Target, a CGNR zinc finger domain-containing protein from Aeromicrobium: MQFDVHHHGTLVRPSLVLVNSVVAAPGEADALADVAAAGDWFQAVVATLSPGDLGDDLAVDGDGLDALREVRGAVEQILLGRPRASSLAVVNRYETESAPSWGLDLDARGELHVRRRLWGPGVESWLGIVAADCIDLVRDGGRAQVATCATPDCQIVLVPDHHRRRFCCTACAHRTRQARYQRGREGAPVSR

Starting design, an 88-residue minibinder: MRRSRSSSSEARREAVREIVRLLKSIALEDPENRDEDGNLSEEVKMLIFQILFNESLRKKFIPRLEKAAEENPGARELLDAFRRLYGS

Backbone model:
């Protein structure tokens, strides 16, 4: 079976993964619509994207949903809107207080072991990683390159990296080409 | 108006994990989907994630999966898992 995955890849970044939660749930507009939806969504984030060691507490409760929404709003405003002091405060707080850190320990044989230190539930740890990624994106000049997929019905946010791609995937590129062909019936070729 | 999915949240999370496992297994069969370390590329991981949570992409993916399922047992198993989660 062939996946059609190699032509218009989206750079996978935690900050963009969170922003794109608004497009997601089957039959729903917002993956973070309620606790159950957010739980399903975060399980898929962990299972699919492997964001590292977040510990064993991967449940999303009401506080977790509120945190997910709070950080999503802040990151969206910073990357897509006009940044405000309140959004910067949210991102800075999560980076400082929730992002996992590294520590040293001795294993059972007395040898040095590097371990991940977690400061709270897995979802909050992940939001710390999201916040750090948002800051990295700004630091590296990527904010100016943040774009929405060029397909009219697609709202996926991406950062084109290493190529001039304007679509989140091949399926969206094909959809845009088909729509242009139907509008330009006189045989004018769509790009490609 | 949004609606909760039926049955328990745990059953839905298990279904999501199973679909991800099947998609990754199928994707790993093609060397072009792998990075230099032999793991799934980040682009493929994101596409798998989007198929779960982007209805437009999923609508385009399902017909291709249906065709593949005619000859590929792994694709058939995946198609059945999608139908259980999304109602066909």
């Amino acid at each position: 079976m062939q996946f059609d995955v190699h032509h218009h890849g989206t750079l996978v970044r935690p900050s963009l993964v969170l922003v794109n939660s608004v497009v997601a749930a089957p039959g729903e507009a917002d993956a973070l619509a309620d606790v159950a939806a957010a739980g399903d969504w975060f399980q898929a984030v962990v299972a699919t994207l492997s964001p590292g060691d977040l510990g064993d507490d991967l449940a999303v409760d009401g506080d977790g949903l509120d945190a997910l929404r709070e950080v999503r709003g802040a990151v969206e405003q910073i990357l897509l809107g006009r940044p405000r002091a309140s959004s910067l405060a949210v991102v800075n707080r999560y980076e400082t207080e929730s992002a996992p850190s590294w520590g040293l320990d001795l294993d059972a044989r007395g040898e040095l072991h590097v371990r991940r230190r977690l400061w709270g539930p897995g979802v909050e740890s992940w939001l710390g990683i999201v916040a750090a990624d948002c800051i990295d994106l700004v630091r590296d000049g990527g904010r100016a390159q943040v774009a929405t997929c060029a397909t009219p019905d697609c709202q996926i946010v991406l950062v084109p990296d290493h190529h001039r791609r304007r679509f989140c995937c091949t399926a969206c590129a094909h959809r845009t080409r088909q729509a242009r062909y139907q509008r330009g019936r006189e045989g004018a070729p769509v790009s490609r | 108006m949004r609606r909760s999915r039926s049955s328990s949240s745990e059953a839905r999370r298990e279904a999501v994990r199973e679909i991800v496992r099947l998609l990754k297994s199928i994707a790993l069969e093609d060397p072009e989907n792998r990075d230099e370390d032999g793991n799934l590329s980040e682009e493929v991981k994101m596409l798998i994630f989007q198929i779960l949570f982007n209805e437009s992409l999923r609508k385009k993916f399902i017909p291709r999966l249906e065709k593949a399922a005619e000859e590929n047992p792994g694709a058939r198993e995946l198609l059945d898992a999608f139908r259980r989660l999304y109602g066909s």

The binder's first helix lay along target residues D40 to T48, its second set F49 against a hydrophobic patch around target V17, W41 and V45, and its third met the target's N-terminus. All structures and binding effects here are computational estimates, which only experiments could confirm. Edited positions are the binder's, and each trial was compared with the template, the best design up to that point.

Trial 1 changed R to P at position 3, R to N at 12 and L to V at 52. Loop residue R3 had no stable contact, R12 formed a salt bridge with target D40, and L52 grazed target A44 and T48. The variant ranked worse and could not be placed reliably. Asparagine cannot supply the salt bridge, which may have contributed.

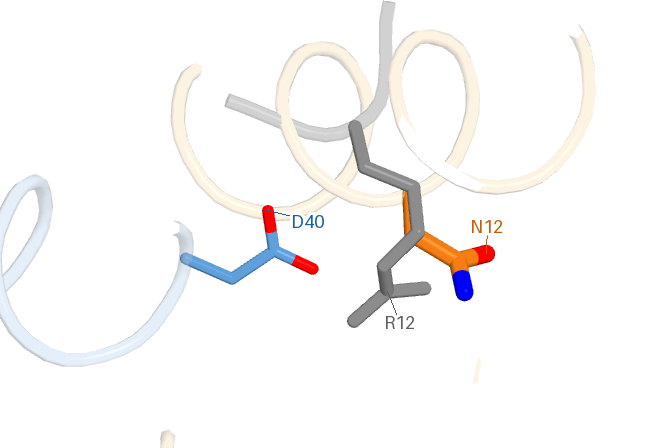
R to N at position 12 beside target D40, with the old side chain gray, the new one orange and target residues blue. Throughout, dashed lines are the polar contacts of just the one model drawn; only those that persist from model to model count as bonds in the text.

Trial 2 made K to R at position 24 and F to W at 49. K24 hydrogen-bonded to the backbone of target A47 and T48, while F49 filled the hydrophobic patch. The predicted loss was large, with no dependable pose. Tryptophan may have been too bulky, and arginine may have fitted the backbone poorly.

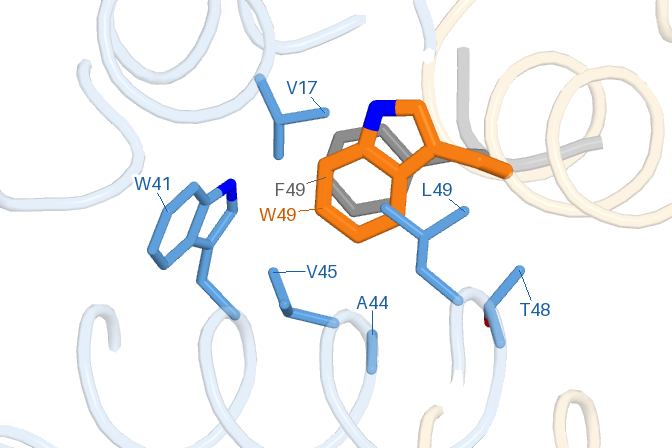
F to W at position 49 with target V17, W41, V45 and T48.

Trial 3 combined E to Q at position 32, M to L at 46 and F to Y at 49. Loop residue E32 brushed target H6, M46 rested on target V12, and F49 occupied its patch. The result was inferior by the score, its placement uncertain. Burying a tyrosine hydroxyl among nonpolar groups was one plausible cost.

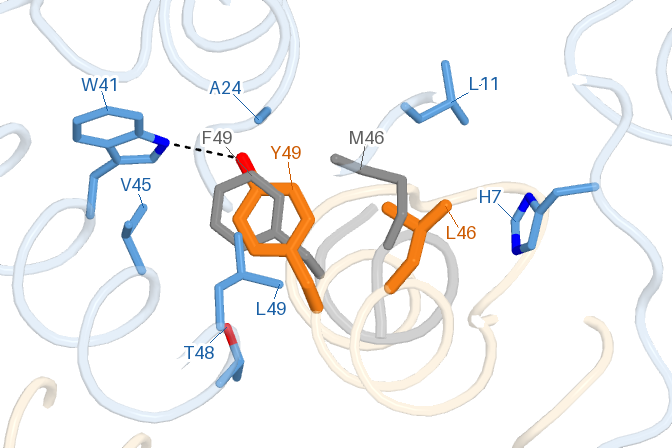
F to Y at position 49 and M to L at 46 near target L11, W41 and V45.

Trial 4 introduced E to Y at position 32 and K to W at 45. The old residues only skimmed the target, E32 at H6 and K45 at T48 and L49. The design ranked worse and had no convincing pose. Such marginal contacts did not explain why.

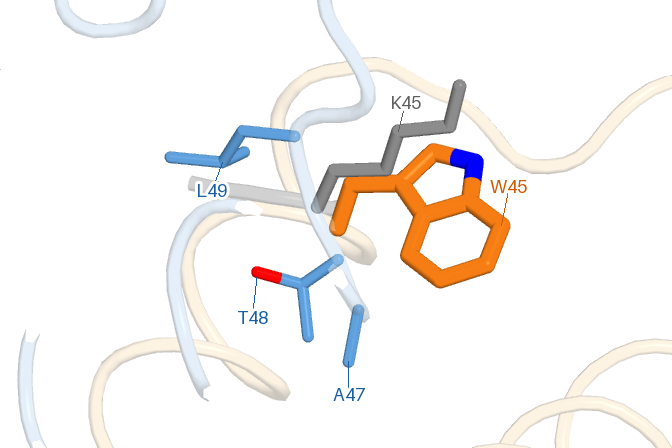
K to W at position 45 beside target A47, T48 and L49.

Trial 5 tested V to L at position 20 and A to Q at 27, both in the first helix. V20 sat against target A47 and T48, and A27 against target F3. The modelled interface deteriorated sharply, leaving the pose unresolved. Either larger side chain could have crowded a close fit.

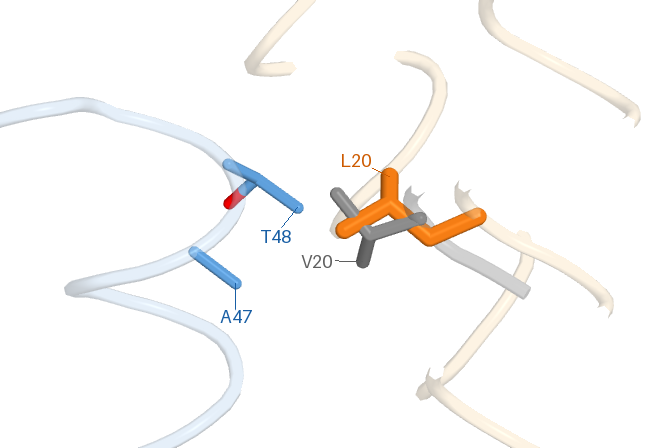
V to L at position 20 against target A47 and T48.

Trial 6 brought R to A at position 2, V to F at 20 and K to Q at 60. R2 had no lasting contact, V20 touched target A47 and T48, and K60 lay near the like charge of target R175. The variant ranked far worse, without a trustworthy placement. Removing a repulsion should help, so I suspected the bulk at 20.

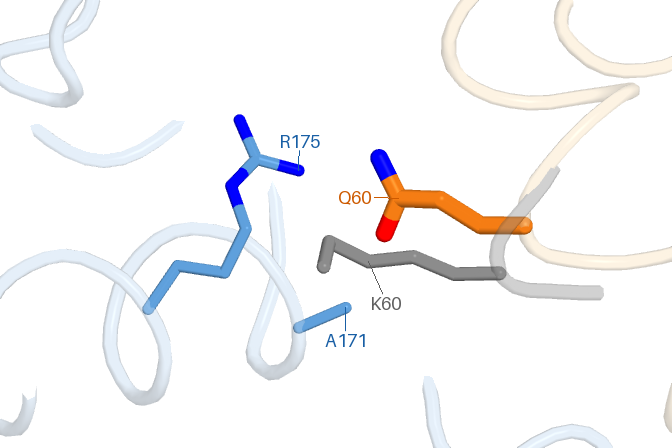
K to Q at position 60 near target A171 and R175.

Trial 7 made K to I at position 24, the backbone-bonding lysine, and S to I at 56, which grazed target R175 from the third helix. There was a predicted loss. I56 reached target D153 and C154, but I24 hardly touched target A47, and binder R64 lost its hydrogen bond to the backbone of target Q2. The new packing apparently could not repay the missing bonds.

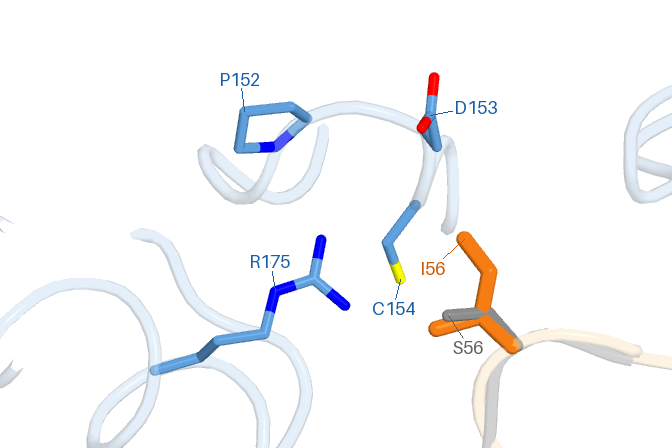
S to I at position 56 with target D153, C154 and R175.

Trial 8 changed R to H at position 12, I to G at 26 and A to M at 27. The originals met target D40, M1 and F3, respectively. The design was far inferior by the score, with no reliable pose. A lost salt bridge, a helix-weakening glycine and crowding at 27 were all possible causes.

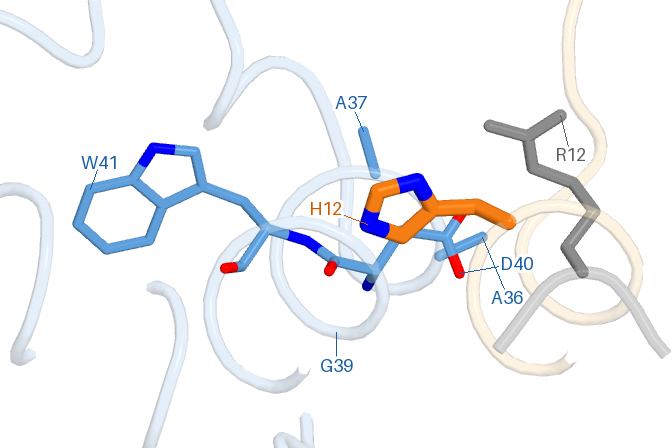
R to H at position 12 near target D40, with the variant laid onto the earlier design's pose.

Trial 9 paired K to E at position 24 with R to Y at 58. K24 bonded to the backbone of target A47 and T48; R58 had no consistent partner. The variant ranked worse and its position was uncertain. Glutamate cannot donate hydrogen bonds to backbone carbonyls, a likely handicap here.

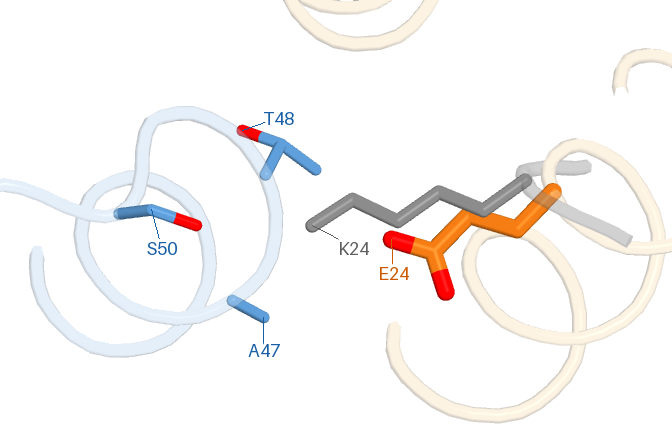
K to E at position 24 beside target A47, T48 and S50.

Trial 10 made R to L at position 3, E to D at 42 and M to A at 46. R3 had no regular partner, while E42 and M46 both leaned on target V12. The modelled interface improved, and this became the template. L3 touched target D40, D42 met target G9 and V12, and A46 met target H7. Binder L47 and Q50 also reached H7, and K24 gained a hydrogen bond to target S50, although binder V44 left target V5. Shorter side chains may have let the second helix settle against the target's N-terminal loop.

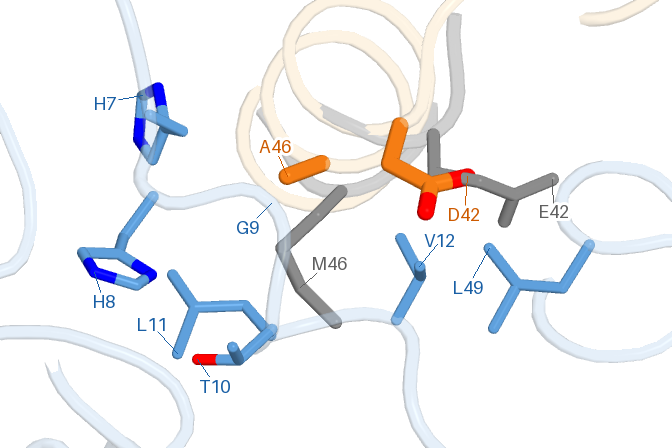
M to A at position 46 and E to D at 42 with target H7, G9 and V12.

Trial 11 introduced E to D at position 43 and N to R at 54. E43 touched target H6 and H7, hydrogen-bonding to H6, and loop residue N54 lay on target A25. The design was superior by the score and became the template. D43 bonded to the backbone of target G9 and formed a salt bridge with target R165, while R54 lay against target E28. Better charge pairing probably outweighed the loss of K24's bond to S50.

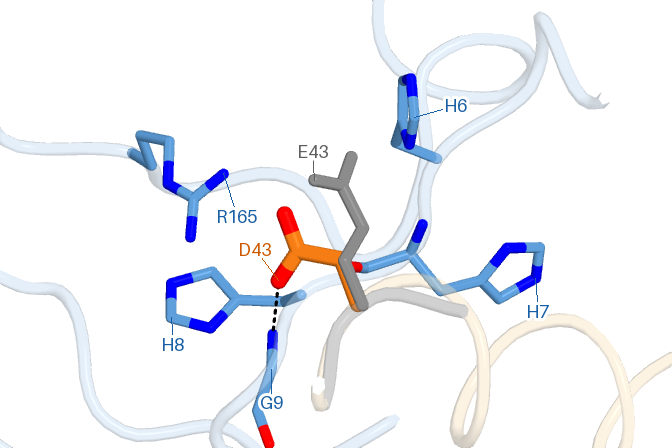
E to D at position 43 with target H6, H7, G9 and R165.

Trial 12 made R to Y at both positions 12 and 13, where the arginines paired with target D40 and rested on target Q43, respectively. The variant ranked worse. Y12 still touched D40, Y13 met target Q43 and L58, and binder R5 took up a salt bridge with D40, but binder V16 left target A44. The rings may have disturbed the seating of the first helix.

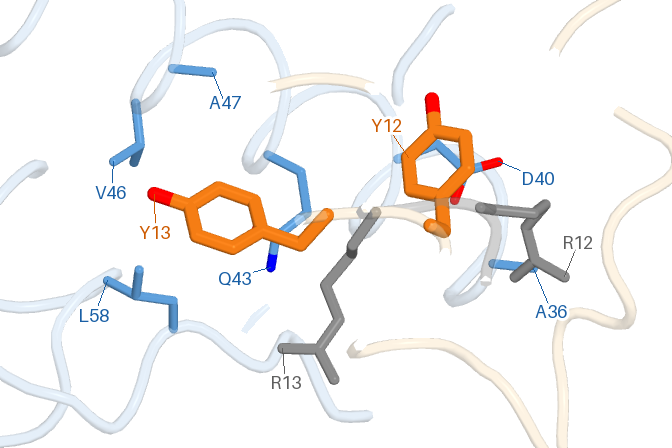
R to Y at positions 12 and 13 near target D40, Q43 and L58.

Trial 13 exchanged L to F at position 47 and F to L at 49. L47 touched target F3 and H7, and F49 covered target V17, W41, A44, V45 and T48. A predicted gain made this the template. F47 spread across target F3, V5 and H8, L49 kept V17, V45 and T48, and K24 recovered its bond to S50. The ring seemed to suit the target's N-terminal loop, and leucine sufficed in the patch, though neither edit was tested alone.

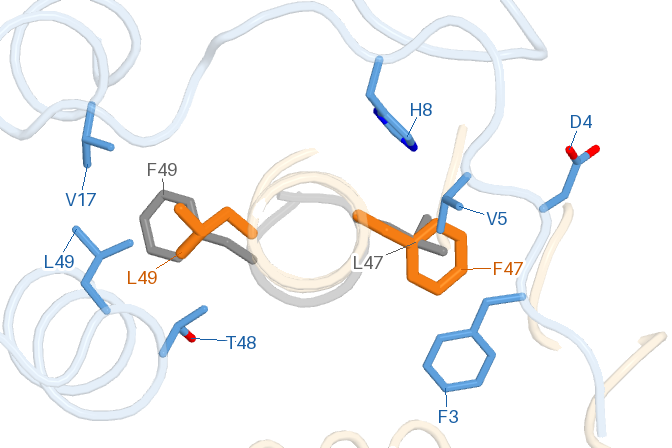
F to L at position 49 and L to F at 47 with target F3, V5, H8, V17 and T48.

Trial 14 changed F to Y at position 47 and L to H at 49, the residues against the target's N-terminal loop and hydrophobic patch. The modelled interface deteriorated greatly. Y47 lost target H8, and K24 lost S50. H49 touched more of the patch than leucine had, including target W41 and A44, but burying polar atoms there was probably costly.

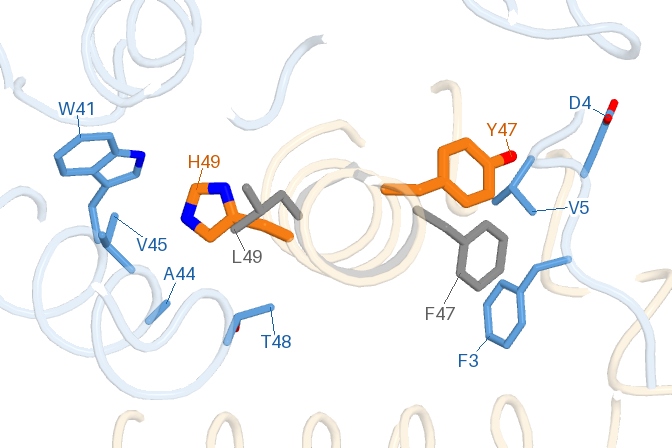
L to H at position 49 and F to Y at 47 with target F3, V5, W41 and V45.

Trial 15 tried R to S at position 2, which had no stable contact, and A to S at 68, which touched target M1. The ranking was essentially unchanged, so the template stayed. S2 remained unengaged and S68 kept M1, suggesting that both positions tolerated a small polar residue.

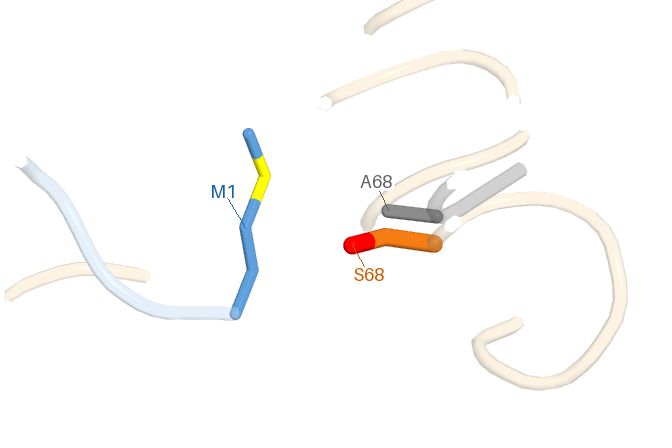
A to S at position 68 beside target M1.

Trial 16 made K to F at position 24 and F to Y at 53. K24 hydrogen-bonded to target A47, T48 and S50, while F53 lay on target W41 and A44. The variant was inferior by the score. F24 touched T48 without those bonds, and Y53 lost A44. Every design replacing K24 had ranked lower, suggesting that its amino group mattered, although other edits always came along.

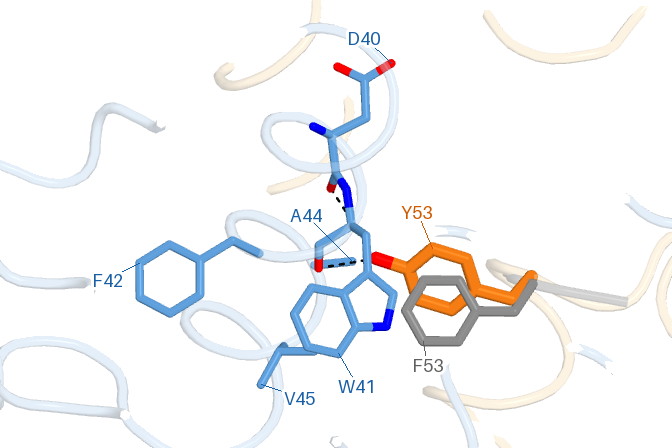
F to Y at position 53 with target W41 and A44.

Trial 17 combined I to L at position 26, L to F at 52 and E to P at 55. I26 touched target F3, L52 grazed target A44 and T48, and E55 brushed target E28. The design ranked about the same and was not carried forward. L26 added target M1, F52 settled on A44 and P55 on E28, while binder A46 left target H8. The extra packing brought no evident advantage.

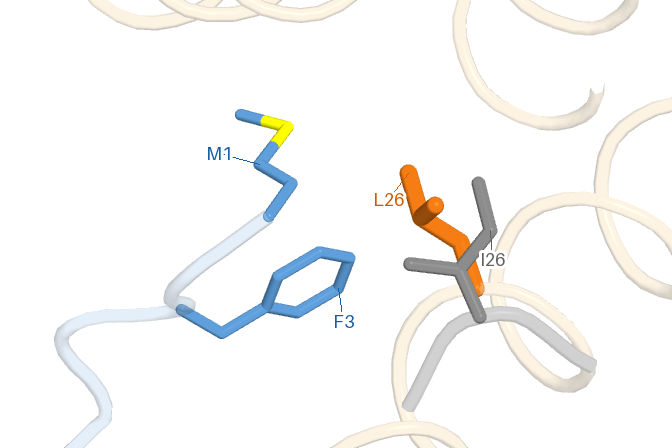
I to L at position 26 with target M1 and F3.

The best design came from trial 13 and also carried the edits of trials 10 and 11. It ranked far better than the start, with a confidently predicted interface.

Final design: MRLSRSSSSEARREAVREIVRLLKSIALEDPENRDEDGNLSDDVKAFILQILFRESLRKKFIPRLEKAAEENPGARELLDAFRRLYGS

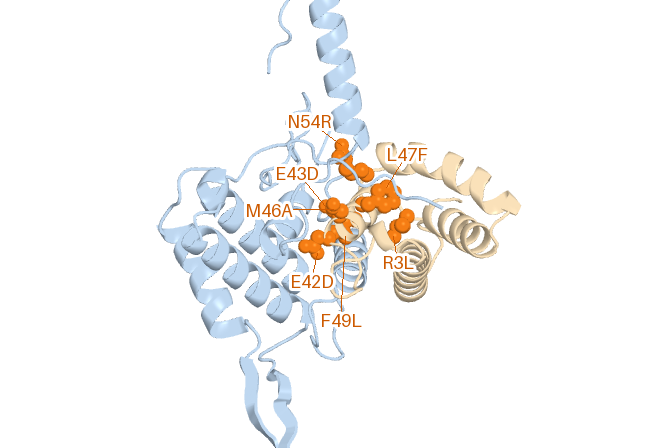
The final complex, with the target pale blue, the binder pale orange and side chains that differ from the start as orange spheres.

The predictions favored a first helix with arginine at 12 for target D40, compact residues at 20 and 27, and lysine at 24 for target A47, T48 and S50. In the second helix they favored short side chains at 42 and 46, aspartate at 43 for target R165, and phenylalanine at 47 against target F3, V5 and H8. Leucine at 49 and phenylalanine at 53 covered the hydrophobic patch, while binder F61, L65 and A68 surrounded target M1. Since edits always came in groups, these preferences remained inferences. On that evidence, the changes to avoid were replacing R12 or K24, enlarging 20 or 27, and putting oversized or polar rings at 49.